The starting design was a 90-residue helical minibinder against an integron-associated effector binding protein domain-containing protein.

Target: MTDYPVVHELGRIDVVEREDASALSRDVPGDLVTVQAAWPAFEGEFDSLQGRAMMGLVYDGVYRLSSVRLDRDDDNPLDLDETVIPGGTYLRLRLRGTAPEIYGQIGPAFDELFAHADHDTSRPHIEHYRREGEVDCLVPVRHIVDAR

Starting design: SMERLKELVEEHKELLEELIRAFRRVGDHENFASAYRTMYSAHQLIEAGEEAIAKGEAPEKLISELEAIAEIMKELIEKLEAIAEEIESN

Predicted structure:
């Protein structure tokens, strides 16, 4: 059993339970240039980005650009895939800070998460760009039931 | 080439600073994940470039990635600056 939570210079690693979330998405090959070019195109499908959760789901060889469905999406059909952001147990490291330093911490944050994770390879790790100065890094793990 | 790689790394650093400034002028107008993701990609490539320079290497793939991401940053900077000017003119 992996010990949780862990305190680190980048912040505390939390165990979080998430529910499945309906999402609008687009899959692209997972190479850096393709992923980076895909984000502006993905955003361009929406009339407004206000209030939208934006997440990158990293699968083996595939990157799924994702945004949680909002009520207004039903009234304005989009040319995107309807998918589910998988729920379950994740390790989360919430980075807080300013540009550019916070973005240099994302890689090390995932390194730390994977080092502590009993990784559930059936689900993606997640980059959640919450707002300026706040990025959630999530790695899925097997559900661990404590016998209390 | 090594000289090209060094030019690209310095250009990336300059573009990243410009992107950050442009984004901050927009503020919390809309949640541009593309901006955040581009800052992350740029930071990764700068680190990879500096490491390659230190090793005396100039991988063709890395040079190609730096060139492509630089163009994406330039386009995003222009978009953000246009949005910021519209906001500031009101």
């Amino acid at each position: 059993m992996t010990d949780y939570p862990v305190v680190h210079e980048l912040g505390r690693i939390d165990v979080v339970e998430r529910e499945d979330a309906s999402a609008l998405s687009r899959d692209v090959p997972g190479d850096l240039v393709t992923v980076q070019a895909a984000w502006p195109a993905f955003e361009g499908e929406f009339d407004s980005l206000q209030g939208r959760a934006m997440m990158g789901l990293v699968y083996d060889g595939v990157y799924r650009l994702s945004s949680v469905r909002l009520d207004r999406d039903d009234d304005n059909p989009l040319d995107l895939d309807e998918t589910v952001i998988p729920g379950g147990t994740y390790l989360r490291l919430r980075l807080r800070g300013t540009a550019p330093e916070i973005y240099g911490q994302i890689g090390p944050a995932f390194d730390e998460l994977f080092a502590h994770a009993d990784h559930d390879t059936s689900r993606p790790h997640i980059e959640h760009y919450r707002r300026e100065g706040e990025v959630d890094c999530l790695v899925p793990v097997r559900h661990i039931v404590d016998a209390r | 080439s090594m000289e090209r790689l060094k030019e690209l790394v310095e250009e990336h650093k300059e573009l990243l600073e410009e992107l950050i400034r442009a984004f901050r002028r927009v503020g919390d107008h809309e949640n541009f994940a593309s901006a955040y993701r581009t800052m992350y990609s740029a930071h990764q490539l700068i680190e990879a470039g500096e490491e390659a320079i230190a090793k005396g290497e100039a991988p063709e793939k890395l040079i190609s990635e730096l060139e492509a991401i630089a163009e994406i940053m330039k386009e995003l900077i222009e978009k953000l600056e246009a949005i910021a000017e519209e906001i500031e003119s009101n």

All structures and outcomes here were computed from models of the interface, not measured.

The binder's second helix lay along the target. Its A33 and S34 sat against target W39 and hydrogen-bonded to target E43, while its Y36, R37 and Y40 faced a surface including target Y63, Y103 and Y129. The first helix reached target A99, P100 and E132, the following loop met target L49, and the third helix rested on target V33, Q36 and A37.

## Mutant 1: N31M/Y40H

N31M/Y40H came out behind the starting design in the prediction. Methionine could not keep binder N31's hydrogen bond to the target R52 backbone, and binder E30 lost its bond to target L49. Histidine traded packing on target Y103 for a bond to its backbone.

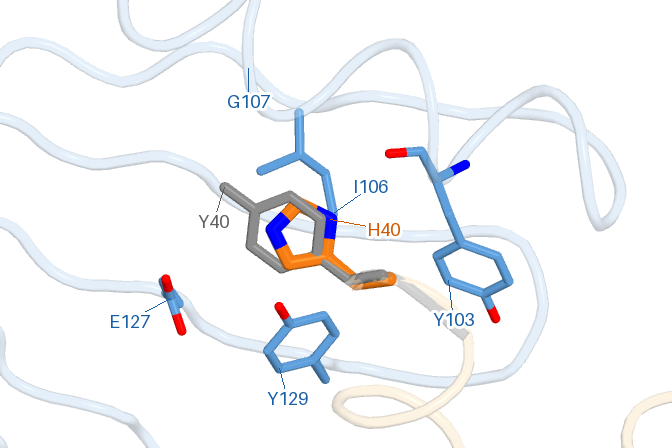
Y40H near target Y103 and I106, with the old side chain gray, the new one orange and target residues blue. The close-ups each come from a single predicted structure, whose polar contacts are dashed; the discussion ignores those that don't recur across predictions.

## Mutant 2: Y36N/R37F/I69N

Predicted binding was weaker with Y36N/R37F/I69N. Binder N36 no longer reached target R131 and E132, and binder N69 left target V33. Binder F37 exchanged arginine's polar bonds for wider packing, adding target L32, V35 and Y63. The three effects could not be separated.

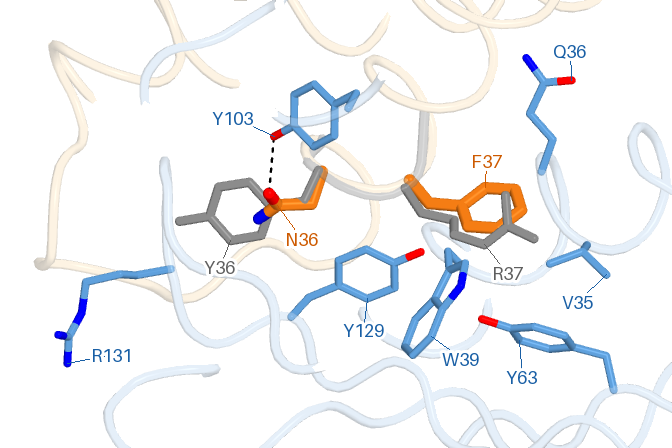
R37F and Y36N among target W39, Y63, Y103 and Y129.

## Mutant 3: N31W/R37L/H43Q

N31W/R37L/H43Q gave a large predicted loss. Leucine gave up binder R37's hydrogen bonds and its salt bridge to target E127, touching only target Q36 and W39, probably too little in return. Binder W31 swapped a hydrogen bond for packing around target R131, and binder Q43 left target G104.

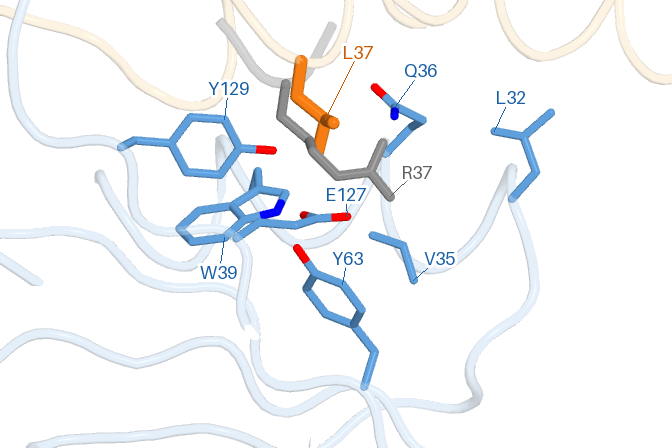
R37L with target Q36, W39, Y63 and E127.

## Mutant 4: A33I/R37M

With A33I/R37M, predicted binding was sharply reduced. Methionine lay against target W39 and Y129 but, like leucine, lost the polar bonds without finding new partners. Binder I33 kept alanine's contacts and added target Y129, though its branching may have crowded the site.

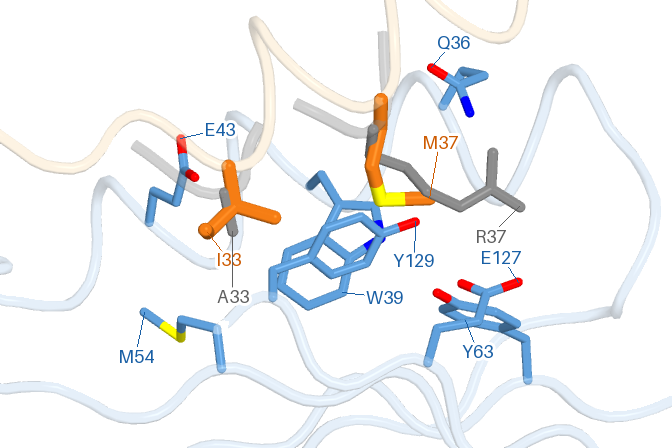
R37M and A33I beside target W39, M54 and Y129.

## Mutant 5: F23Q/T38V/I69W

F23Q/T38V/I69W fell far behind in the prediction. Binder Q23 lost touch with target E132, and binder V38 lacked threonine's hydrogen bond to target Q36. The third helix lost some packing on target V33 and A37, suggesting that the bulky tryptophan disturbed its seating.

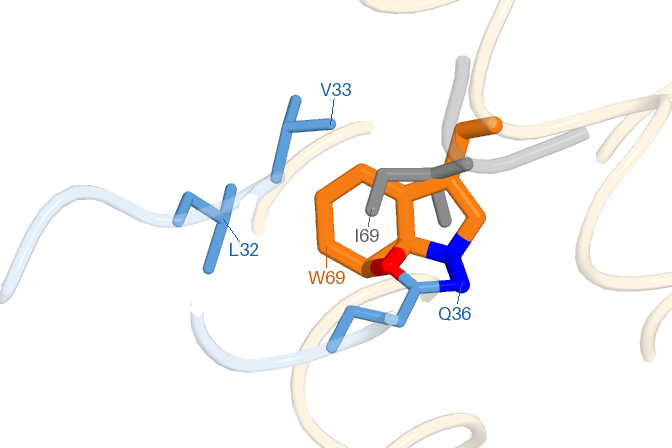
I69W beside target L32, V33 and Q36.

## Mutant 6: T38I/Y40V

T38I/Y40V was a predicted loss, leaving the starting design as the current lead. Binder I38 still met target Q36, and binder V40 still touched target Y103 and I106. Binder R37 lost its hydrogen bond to target Q36, but the contacts otherwise explained little.

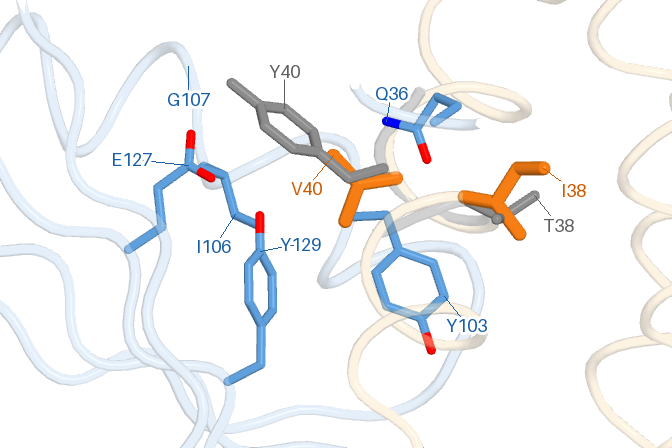
Y40V and T38I with target Q36, Y103 and I106.

## Mutant 7: L16R/R37F

L16R/R37F improved predicted binding and became the current lead. Binder F37 settled among target L32, V35, Q36, W39, Y63 and Y129, a largely hydrophobic pocket where a ring's broad packing plausibly repaid the lost salt bridge. Binder R16 made fuller contact with target P100 than leucine had. R37F had also appeared in mutant 2, so the accompanying mutations mattered.

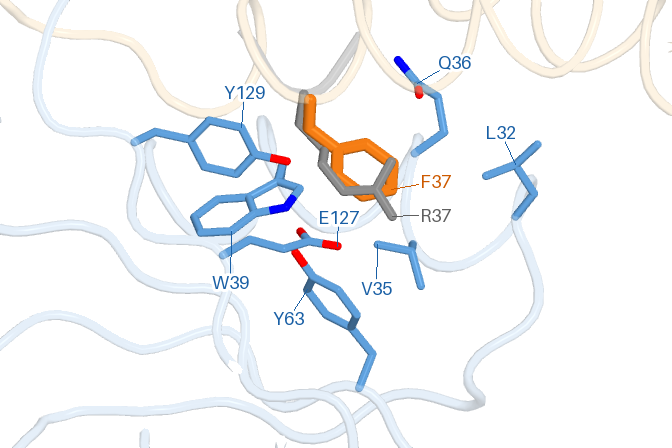
R37F among target L32, V35, W39, Y63 and Y129.

## Mutant 8: A33V/L45Q

Adding A33V/L45Q to the new lead made predicted binding much weaker. Both positions kept their partners, but binder F37 lost target Y63 and binder R24 lost its salt bridge to target E132. As with isoleucine, branching at binder position 33 may have shifted the helix, though polar glutamine against target L32 was another possible cost.

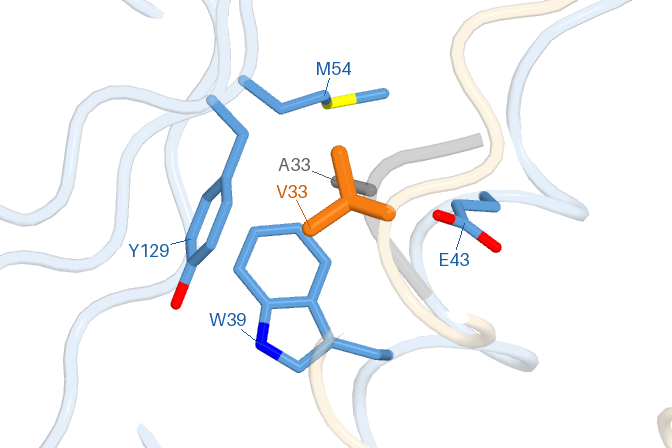
A33V with target W39, E43, M54 and Y129.

## Mutant 9: F23P/N31D/I69F

F23P/N31D/I69F came out far behind the current lead in the prediction. The binder could not be placed reliably, so its contacts were unknown. Proline may have disrupted the first helix, and aspartate lacks the amide with which binder N31 could donate hydrogen bonds to the target backbone.

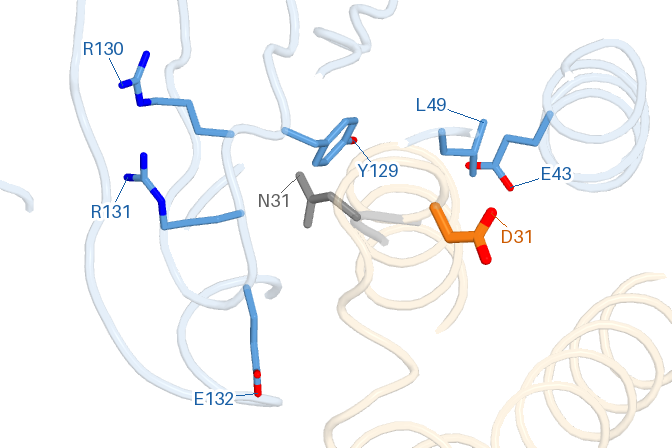
N31D, overlaid on the earlier design's pose, near target Y129, R130 and R131.

## Mutant 10: N31Y/F37W/K79T

A large predicted loss followed N31Y/F37W/K79T. Binder W37 kept the pocket contacts and even added hydrogen bonds to target Y63 and E127. The cost may have lain in the loop, where binder Y31 lost asparagine's bonds to the target Y129 and R130 backbone and binder E30 left target L49. Binder position 79 was peripheral before and after.

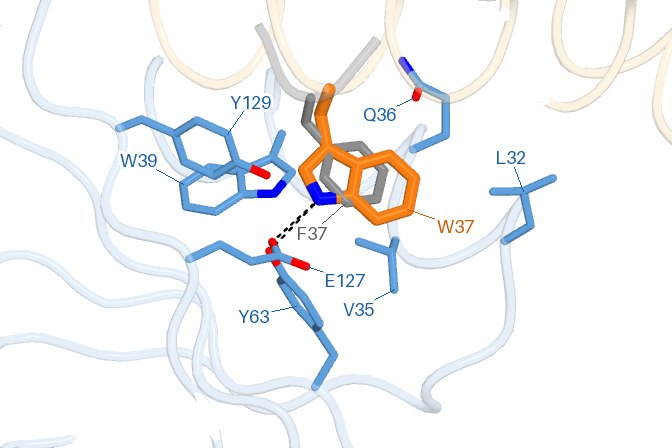
F37W among target W39, Y63, E127 and Y129.

## Mutant 11: S41F/Q44I

S41F/Q44I greatly reduced predicted binding. Phenylalanine stayed on target L32 but lost serine's hydrogen bond to target Q36, while binder I44 found no lasting partner. Binder F37 lost contact with target L32, as though the added bulk had pushed the surfaces apart.

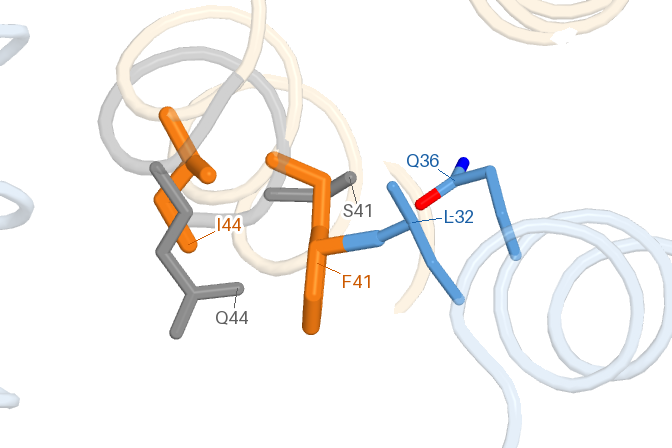
S41F and Q44I beside target L32 and Q36.

## Mutant 12: S34I/Y40F/S41N

Predicted binding was far weaker for S34I/Y40F/S41N. Isoleucine removed binder S34's side-chain hydrogen bond to target E43, a likely penalty beside a charged group. Binder F40 gained packing on target Y103 and G107, and binder N41 kept serine's contacts, but binder F37 again lost target L32.

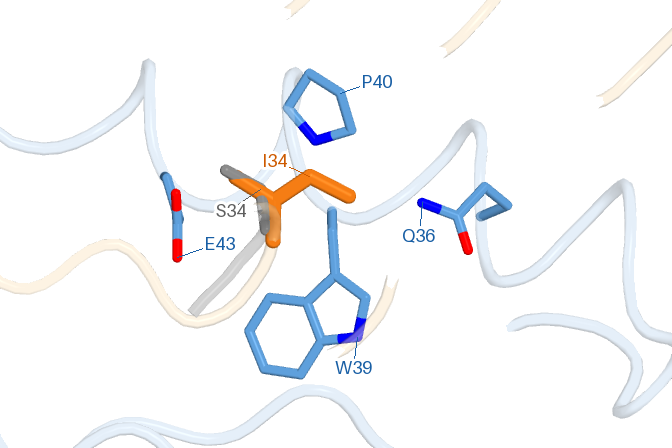
S34I with target W39, P40 and E43.

## Mutant 13: I20K/F37Y/Y40R

I20K/F37Y/Y40R finished behind the current lead in the prediction. Binder K20 hydrogen-bonded to the target A99 backbone, and binder R40 formed a salt bridge with target E127. These bonds apparently did not offset lost packing, since lysine gave up target P100 and binder Y37 no longer met target L32.

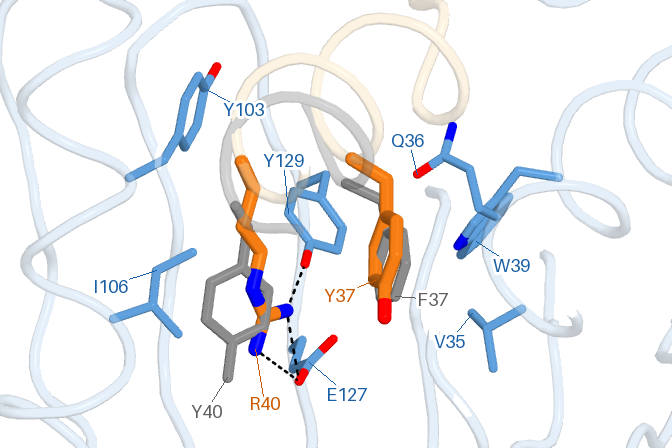
F37Y and Y40R near target W39, Y103, E127 and Y129.

## Mutant 14: E30Q/Y40I/L45V

E30Q/Y40I/L45V weakened predicted binding. Binder Q30 preserved the contacts with target L49, and binder I40 added target Y103 and Y129. However, the shorter binder V45 only grazed target L32 and binder F37 lost target Y129, which may have outweighed those additions.

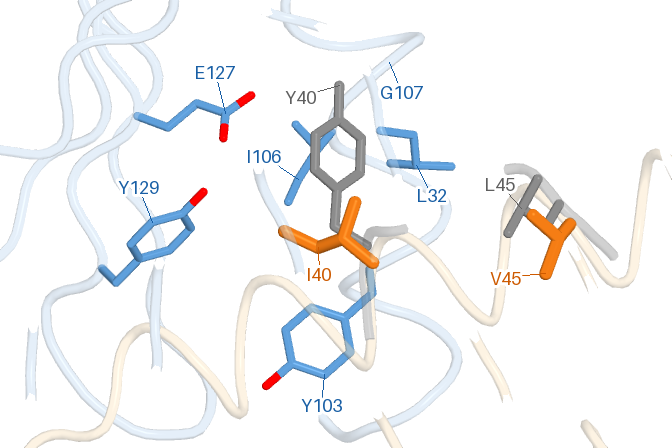
Y40I and L45V with target L32, Y103, I106 and Y129.

## Mutant 15: I20V/S41Y/H43Y

For I20V/S41Y/H43Y, the predicted loss was large. Binder V20 and Y43 kept the old partners. Binder Y41 replaced the hydrogen bond to target Q36 with packing, while binder L45 and A68 came off target L32 and V33, respectively. This again suggested too little room for a ring at position 41.

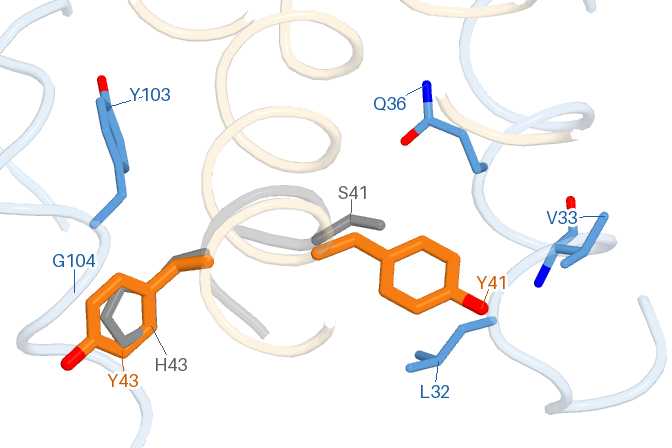
S41Y and H43Y near target L32, V33, Q36 and G104.

## Mutant 16: I20A/F23S/T38A

I20A/F23S/T38A came out ahead in the prediction and became the current lead. Binder A20 still touched target A99 and P100, whereas binder S23 and A38 largely withdrew from the target. Binder R16 gained a hydrogen bond to the target P100 backbone, and binder E17 now lay against that proline. Smaller side chains may have let the first helix settle closer, although binder R24 lost its salt bridge.

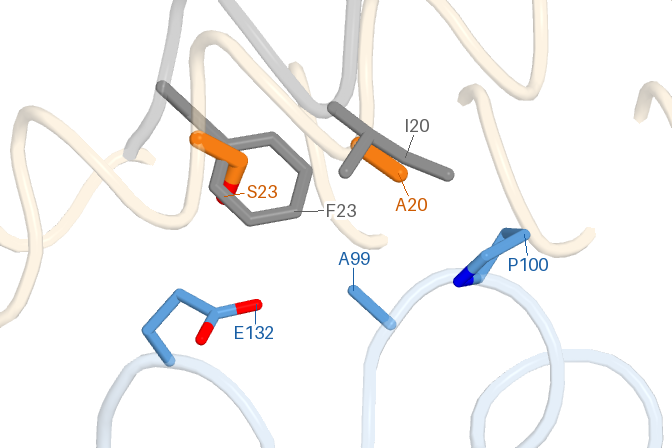
I20A and F23S beside target A99, P100 and E132.

## Mutant 17: G27E/N31K/Y36Q

Predicted binding was essentially unchanged by G27E/N31K/Y36Q, which was not carried forward. Binder E27 approached the like-charged target E132, and binder K31 traded bonds to the target backbone for contact with target R131. The binder's new glutamine lost target E132 but hydrogen-bonded to target Y103. The contacts did not explain why these changes cost so little.

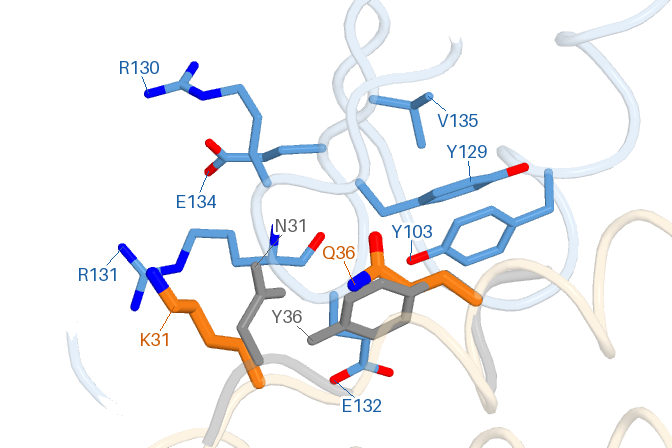
Y36Q and N31K with target Y103, Y129, R131 and E132.

## The final design

The best design was mutant 16, carrying L16R/I20A/F23S/R37F/T38A relative to the start. Its predicted binding was far stronger than the starting design's, and its interface was modelled with confidence.

Final design: SMERLKELVEEHKELREELARASRRVGDHENFASAYFAMYSAHQLIEAGEEAIAKGEAPEKLISELEAIAEIMKELIEKLEAIAEEIESN

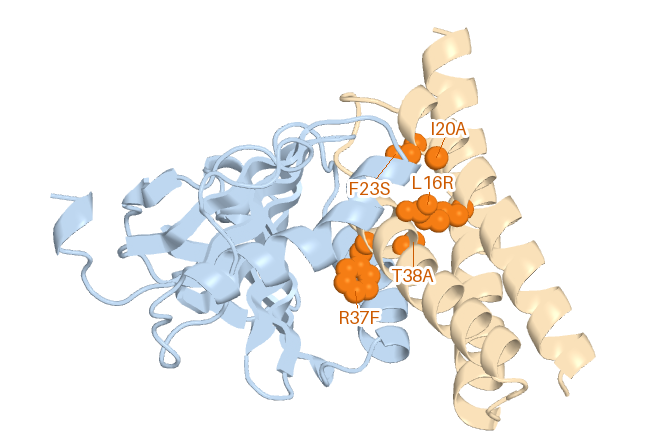
The final complex, with the target pale blue, the binder pale orange and side chains that differ from the start as orange spheres.

## What the predictions favored

Because mutations always came in groups, preferences at single positions are inferences. The binder's second helix carried the interface, and the predictions favored phenylalanine at position 37, in the pocket lined by target W39, Y63 and Y129. Around it they favored small binder residues: A33 against target W39 and M54, and S34 and S41 hydrogen-bonding to target E43 and Q36. Tyrosine remained at binder positions 36 and 40, although glutamine at 36 was tolerated in one combination.

At the edges, the favored binder combined R16 against target P100 with small residues at 20, 23 and 38. It kept N31 bonded to the target backbone, with lysine tolerated once, and hydrophobic L45 and I69 on the patch formed by target L32 and V33.

The predictions went against mutants with branched residues at binder positions 33 or 34, anything larger than serine at 41, leucine or methionine at 37, aromatic rings at 31 or 69, or proline at 23. Added polar bonds to target E127 were not enough to give a predicted gain when contacts elsewhere were lost.